Researcher: The target is a bacterial RusA family crossover junction endodeoxyribonuclease: MIELPITPVPKPRMTRADRWKQRECVIRYWEFKDNIRSEFHDNNYTFPVPAHVIFLMPIPQSWSQKKQQKMLGQPHLQRPDKDNLEKAILDALFEEDSHVWDGRVSKFWSRTGKILIKEITPCCYIFD

The starting nanobody, numbered sequentially along its chain, is: QVQLVETGGGLVQAGGSLRLSCAASGRTFSIRIMAWFRQAPGTEREFVALIIRYGRTYYADSVKGRFVISRDNDKNMAYLQMNSLKSEDTAIYYCGAKDRDTPHPFTSEKAYDYWGQGTQVTVSS

Backbone model:
Amino acid sequence: MIELPITPVPKPRMTRADRWKQRECVIRYWEFKDNIRSEFHDNNYTFPVPAHVIFLMPIPQSWSQKKQQKMLGQPHLQRPDKDNLEKAILDALFEEDSHVWDGRVSKFWSRTGKILIKEITPCCYIFD
Amino acid sequence: QVQLVETGGGLVQAGGSLRLSCAASGRTFSIRIMAWFRQAPGTEREFVALIIRYGRTYYADSVKGRFVISRDNDKNMAYLQMNSLKSEDTAIYYCGAKDRDTPHPFTSEKAYDYWGQGTQVTVSS
């Protein structure tokens, strides 16, 4: 199982000219991709196909301690969307990702931001 | 556990050029972003330029087109090539480095975990 101590970042929407806030999202996205590449290179990881990619989203510090404890480990039911998170990590690893034909993506609340990647059994679709 | 040392400051005439160097030592493999900030007397430290590990750069509008940041990961060095210098560029220039996630913007000094002692750049007319 691959464990990346990297807070998940979605691919940003590039619909306007650079502003400080929009440029910050772009800088965070490029820095995220660099961190993913470094972790894979430094640990000699290979992205498994098919994989279960699990995004661990950090709990906001502004929540009450009761809410933080309640939400820990629960499904993350907010933006960013899981498809945008998946796209960001695949964009970091591959020029083209058509070989990634199967997998699972989940996101949960966590104490710290992490990405877990584990190999799973391929879907057994039976052609009749 | 990262130490940063700036060199290359000095006195230069307006329109001239200067190259600053920032040498990193210690746990340098963990450095994600290197940046230059500057501080003139009576002002707060202001963002100049940053470079991420694999070379993408970002500049303050006041220096864009005149300054070039670069990085040598093998030597653990960052550089700031300053061209077409103006008197308003006079400041102490600080090298900063970041090795972990931050809620602060990367153009804020609060985003950076390590700082050098600074090097003086003085631009005369």

Modeller: Every structure and effect on binding here is computed, and none is measured.

Researcher: What happens with lysine in place of the binder's Ile33, a CDR1 residue resting against target Glu31?

Modeller: The design ranks lower, so the start remains the running best. No reliable pose emerges. Lysine could pair with glutamate, but perhaps these surroundings do not position it to do so.

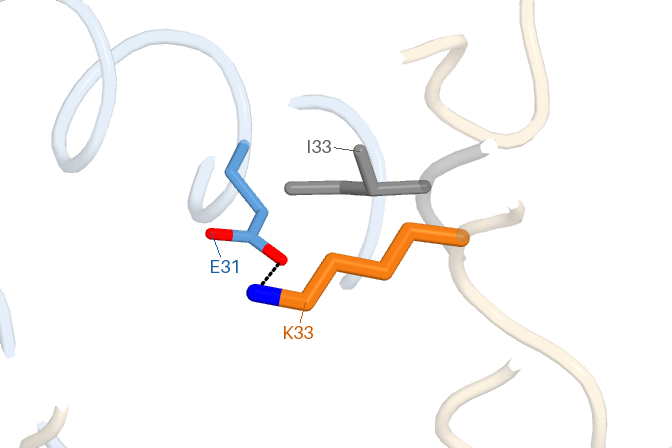
Lysine in place of Ile33 beside target Glu31, with the old side chain gray, the new one orange and the target blue. Only one of the repeated predictions is pictured each time, with dashes for its possible hydrogen bonds; only those that persist from model to model count as bonds in the text.

Researcher: What about phenylalanine in place of Leu50 in CDR2, with threonine in place of Asp101 and arginine in place of Pro103 in CDR3? Asp101 hydrogen-bonds to target Thr7, while Leu50 and Pro103 graze target Ile27 and Arg28, respectively.

Modeller: That is a far poorer predicted binder, with no dependable placement. Losing the aspartate or bringing a positive charge near Arg28 may hurt, but the effects cannot be separated.

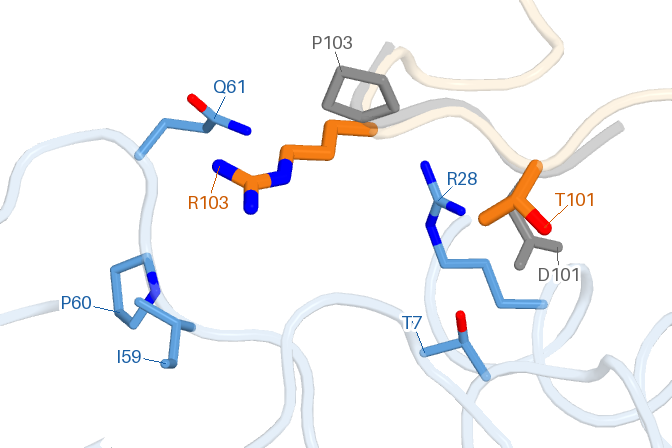
Threonine in place of Asp101 and arginine in place of Pro103, overlaid on the earlier pose near target Thr7 and Arg28.

Researcher: And alanine in place of Phe106? This CDR3 residue lies against target Ile27, Arg28 and Glu31 and has a backbone hydrogen bond with Glu24.

Modeller: It is predicted to weaken binding, and the pose becomes uncertain. The starting arrangement probably relies on the ring's packing.

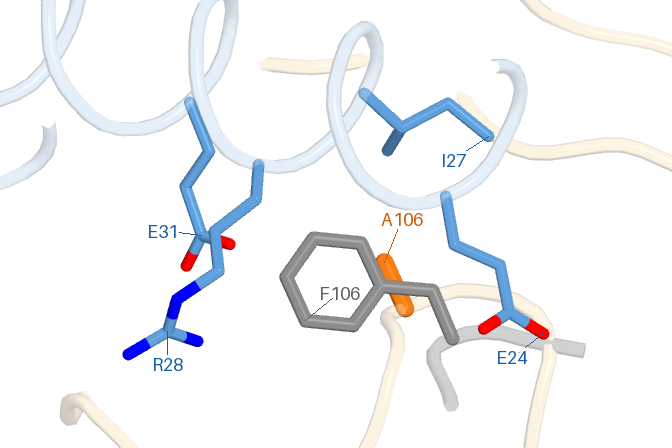
Alanine in place of Phe106, with target Glu24, Ile27, Arg28 and Glu31.

Researcher: Take isoleucine in place of Leu50, histidine in place of Arg53 and phenylalanine in place of Tyr59, all in CDR2. Arg53 touches and hydrogen-bonds to target Ser38; Leu50 brushes target Ile27, and Tyr59 target Arg23.

Modeller: Together they rank lower, leaving no trustworthy contacts to inspect. Histidine may lack arginine's reach, though either other substitution could contribute.

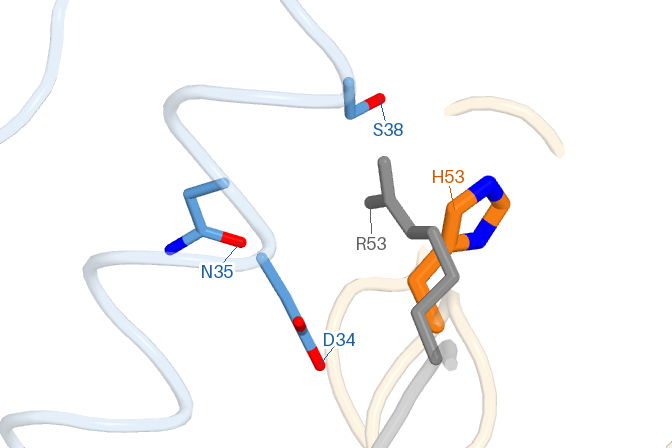
Histidine in place of Arg53, with target Asp34, Asn35 and Ser38.

Researcher: How about arginine in place of Ile52, which sits in CDR2 against target Trp30 and Asp34?

Modeller: It is computed to be strongly unfavorable, and the binder finds no clear pose. Despite the nearby aspartate, this spot may need nonpolar packing more than a charge.

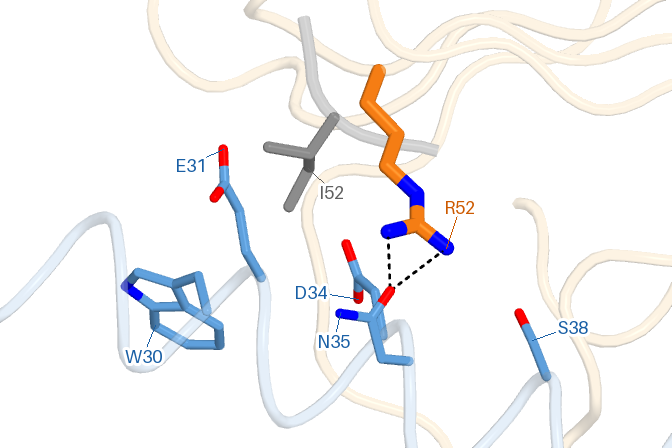
Arginine in place of Ile52, with target Trp30, Glu31 and Asp34.

Researcher: What about lysine in place of Ile33, phenylalanine in place of Ile52 and glutamine in place of CDR2's Arg56? On the target, Ile33 meets Glu31, Ile52 meets Trp30 and Asp34, and Arg56 meets Trp30.

Modeller: This design ranks far higher and becomes the running best. The pose shifts: Lys33 forms a salt bridge with target Glu31, Phe52 lies against Ile27, Glu31 and Asp34, and Gln56 keeps the Trp30 contact.

Binder Arg32 trades packing against target Asn35 for Ser38 and gains a salt bridge to Glu39, while binder Arg53 adds a backbone hydrogen bond with Asp34. The binder loses Tyr54's hydrogen bond to Ser38 and Lys98's salt bridge to Glu31. Since Lys33 alone ranks lower, the shift may be what lets it take over from Lys98, but no single substitution can claim the gain.

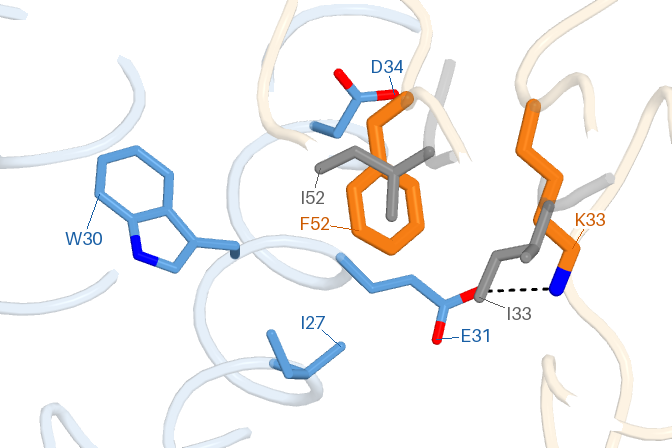
Phenylalanine in place of Ile52 and lysine in place of Ile33, with target Ile27, Trp30, Glu31 and Asp34.

Researcher: From there, take methionine in place of Phe52, serine in place of Arg53 and asparagine in place of Tyr59. Phe52 packs as just described, Arg53 engages target Asp34, Ser38, His41 and Asp42, and Tyr59 has no lasting contact.

Modeller: Predicted binding is much weaker, with no settled pose. Removing both the ring and Arg53's salt bridge to Asp42 is a plausible cause.

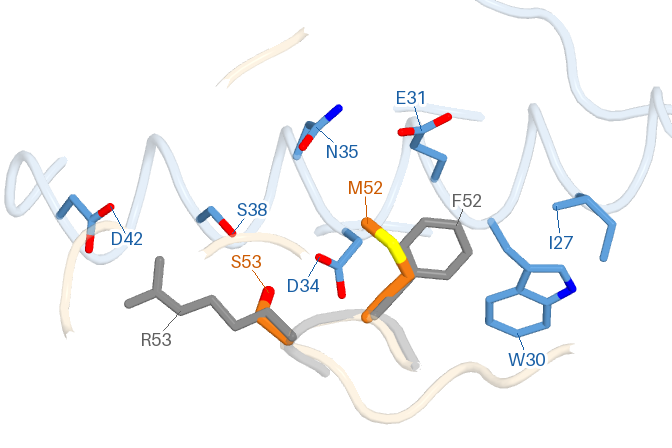
Methionine in place of Phe52 and serine in place of Arg53, overlaid on the earlier pose near target Ile27, Asp34, Ser38 and Asp42.

Researcher: And isoleucine in place of Lys33, leucine in place of Tyr54 and histidine in place of Gln56? Lys33 pairs with target Glu31, CDR2's Tyr54 covers target Asp34, Arg37 and Ser38, and Gln56 touches target Trp30.

Modeller: The combination ranks far lower and cannot be placed reliably. Losing the Glu31 salt bridge may matter, although the other substitutions cloud that reading.

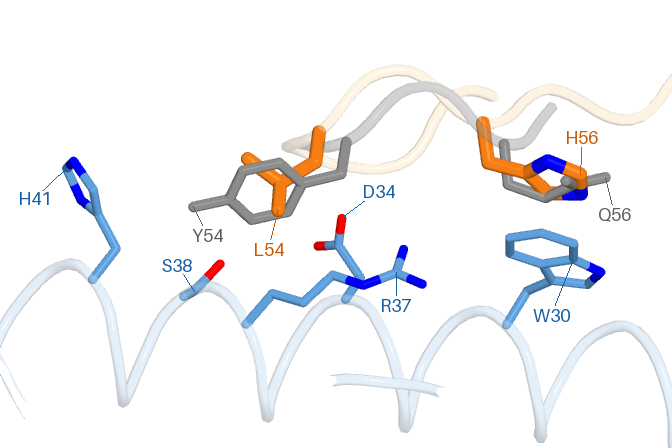
Leucine in place of Tyr54 and histidine in place of Gln56, with target Trp30, Asp34, Arg37 and Ser38.

Researcher: Within CDR2, consider tyrosine in place of Phe52, histidine in place of Tyr58 and phenylalanine in place of Tyr59. Phe52 contacts target Ile27, Glu31 and Asp34, Tyr58 contacts target Gln22 and Ile27, and Tyr59 has no regular partner.

Modeller: This is a much poorer predicted binder, and its pose is unresolved. An added hydroxyl may crowd position 52, or histidine may cover Ile27 less well.

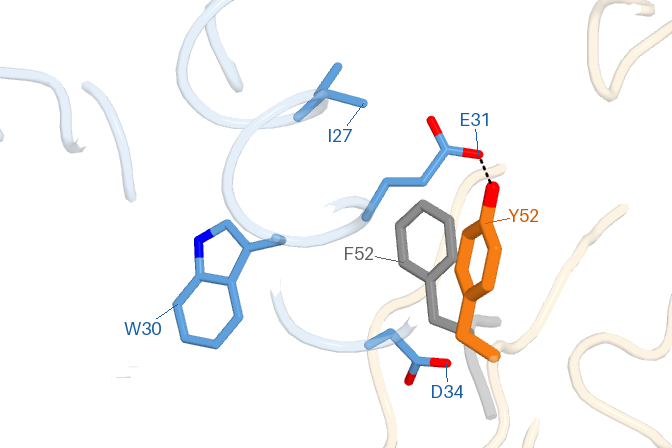
Tyrosine in place of Phe52, with target Ile27, Trp30, Glu31 and Asp34.

Researcher: What does glutamine in place of Arg53 do alone? The arginine hydrogen-bonds to target Ser38 and His41, has a backbone bond with Asp34 and pairs with Asp42.

Modeller: It ranks far below the running best, without a credible pose. Glutamine can hydrogen-bond but is shorter and neutral, which suggests that arginine's charge, reach or both matter.

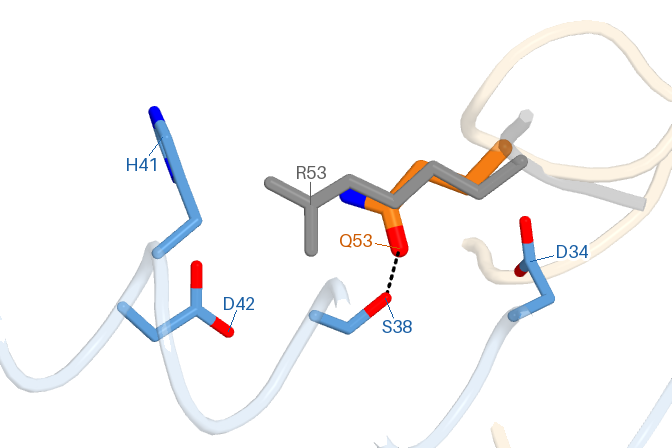
Glutamine in place of Arg53, with target Asp34, Ser38, His41 and Asp42.

Researcher: And methionine in place of Tyr54, which rests on target Asp34, Arg37 and Ser38 and has a backbone hydrogen bond with Asp34?

Modeller: That is computed to be unfavorable. Methionine keeps those contacts and also reaches target His41, but binder Arg53 loses its hydrogen bonds to Ser38 and His41. The new packing may come at its neighbor's expense.

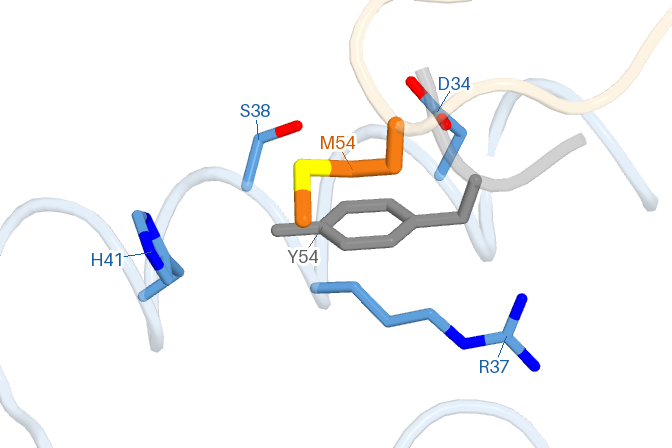
Methionine in place of Tyr54, with target Asp34, Arg37, Ser38 and His41.

Researcher: What about threonine in place of Tyr59, which has no persistent contact with the target?

Modeller: It gives a far better predicted binder, the new running best. Thr59 has no persistent contact either, but binder Asp101 gains a hydrogen bond to target Thr7's backbone and a salt bridge with Arg28. The effect seems indirect; contacts at position 59 do not explain it.

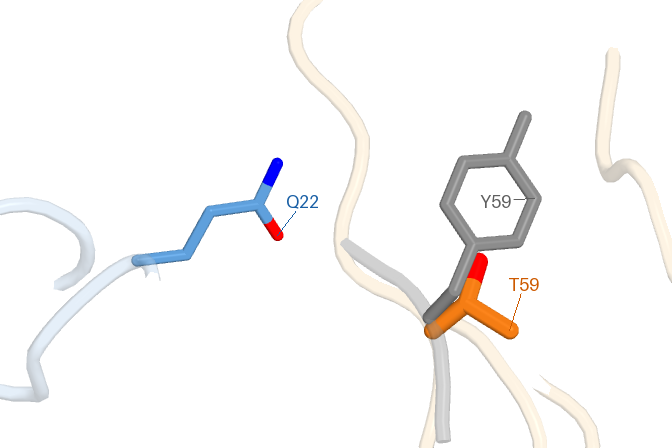
Threonine in place of Tyr59, with target Gln22.

Researcher: On that background, how does alanine in place of Phe106 fare? The ring now leans only on target Ile27.

Modeller: The design ranks higher and becomes the running best. Ala106 just skims target Ile27 and Glu31. The same substitution ranks lower in the starting design, so the shifted pose may have made the ring dispensable, though the contacts leave the gain itself unexplained.

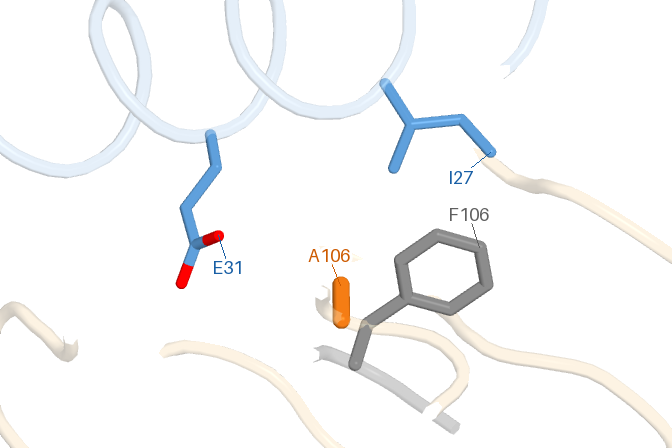
Alanine in place of Phe106, with target Ile27 and Glu31.

Researcher: Consider valine in place of Phe52, aspartate in place of Arg53 and methionine in place of Tyr58. Both rings touch target Ile27 and Trp30, Phe52 also meets Glu31 and Asp34, and Arg53 engages target Asp34, Ser38 and Asp42.

Modeller: They are predicted to weaken binding greatly, leaving no convincing pose. Aspartate near the target's acidic residues probably brings repulsion, and losing the rings may compound it.

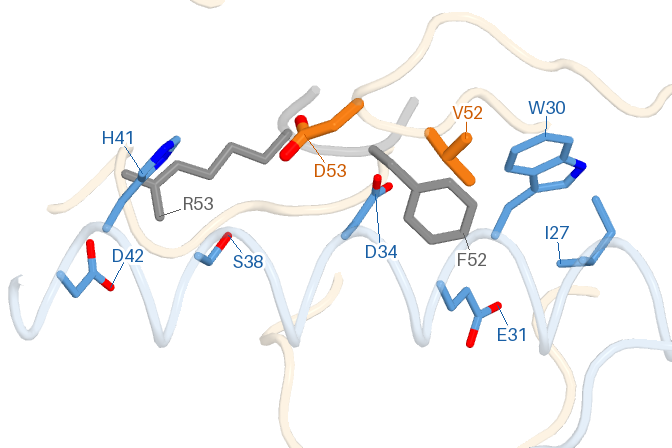
Aspartate in place of Arg53 and valine in place of Phe52, with target Ile27, Trp30, Asp34, Ser38 and Asp42.

Researcher: And tyrosine in place of Gln56, which lies against target Trp30?

Modeller: It ranks about level, so the running best keeps glutamine. Tyr56 touches target Ile27 as well as Trp30, while binder Lys33 loses its packing against Glu31. The two effects may cancel.

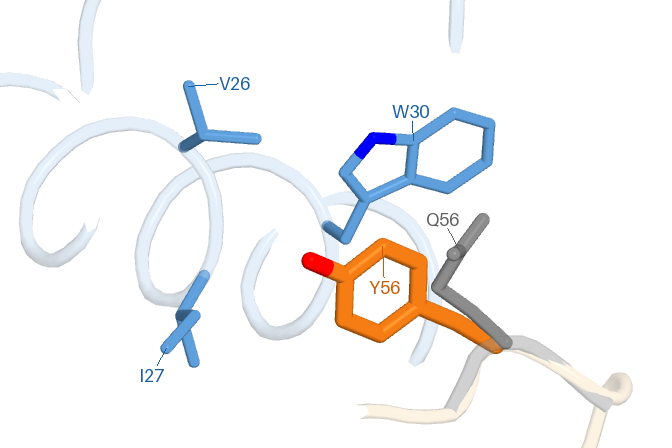
Tyrosine in place of Gln56, with target Val26, Ile27 and Trp30.

Researcher: Which design is best overall?

Modeller: The one carrying Lys33, Phe52, Gln56, Thr59 and Ala106, which ranks far above the start and has a confidently predicted interface: QVQLVETGGGLVQAGGSLRLSCAASGRTFSIRKMAWFRQAPGTEREFVALIFRYGQTYTADSVKGRFVISRDNDKNMAYLQMNSLKSEDTAIYYCGAKDRDTPHPATSEKAYDYWGQGTQVTVSS

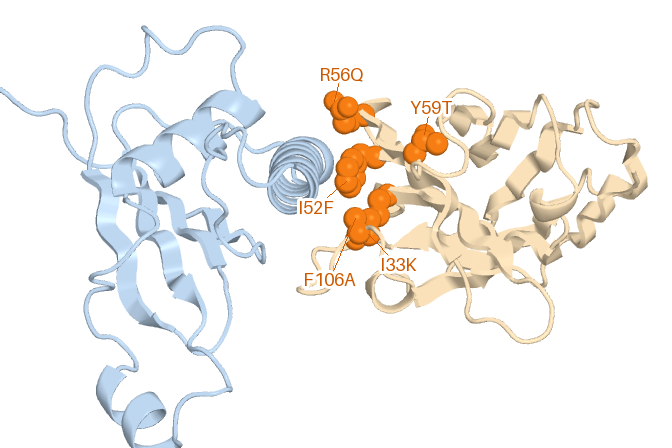
The whole final complex, with the target pale blue, the binder pale orange and side chains that differ from the start as orange spheres.

Researcher: What does this target want from a binder?

Modeller: The predictions favor positive side chains along its acidic helical face: binder Lys33 at Glu31, Arg32 at Glu39 and Arg53 at Asp42. They also favor aromatic packing, with binder Phe52 and Tyr58 against Ile27 and Trp30, and Tyr54 against Asp34, Arg37 and Ser38. Binder Asp61 and Asp101 supply negative partners for target Arg23 and Arg28.

Position 56 accepts glutamine or tyrosine. In the shifted pose, threonine is favored at 59 and alanine at 106.

The predictions argue against replacing Arg53, putting methionine at 54 or, at least in the starting design, putting arginine at 52. They also favor revisiting a substitution once the pose changes, as positions 33 and 106 illustrate.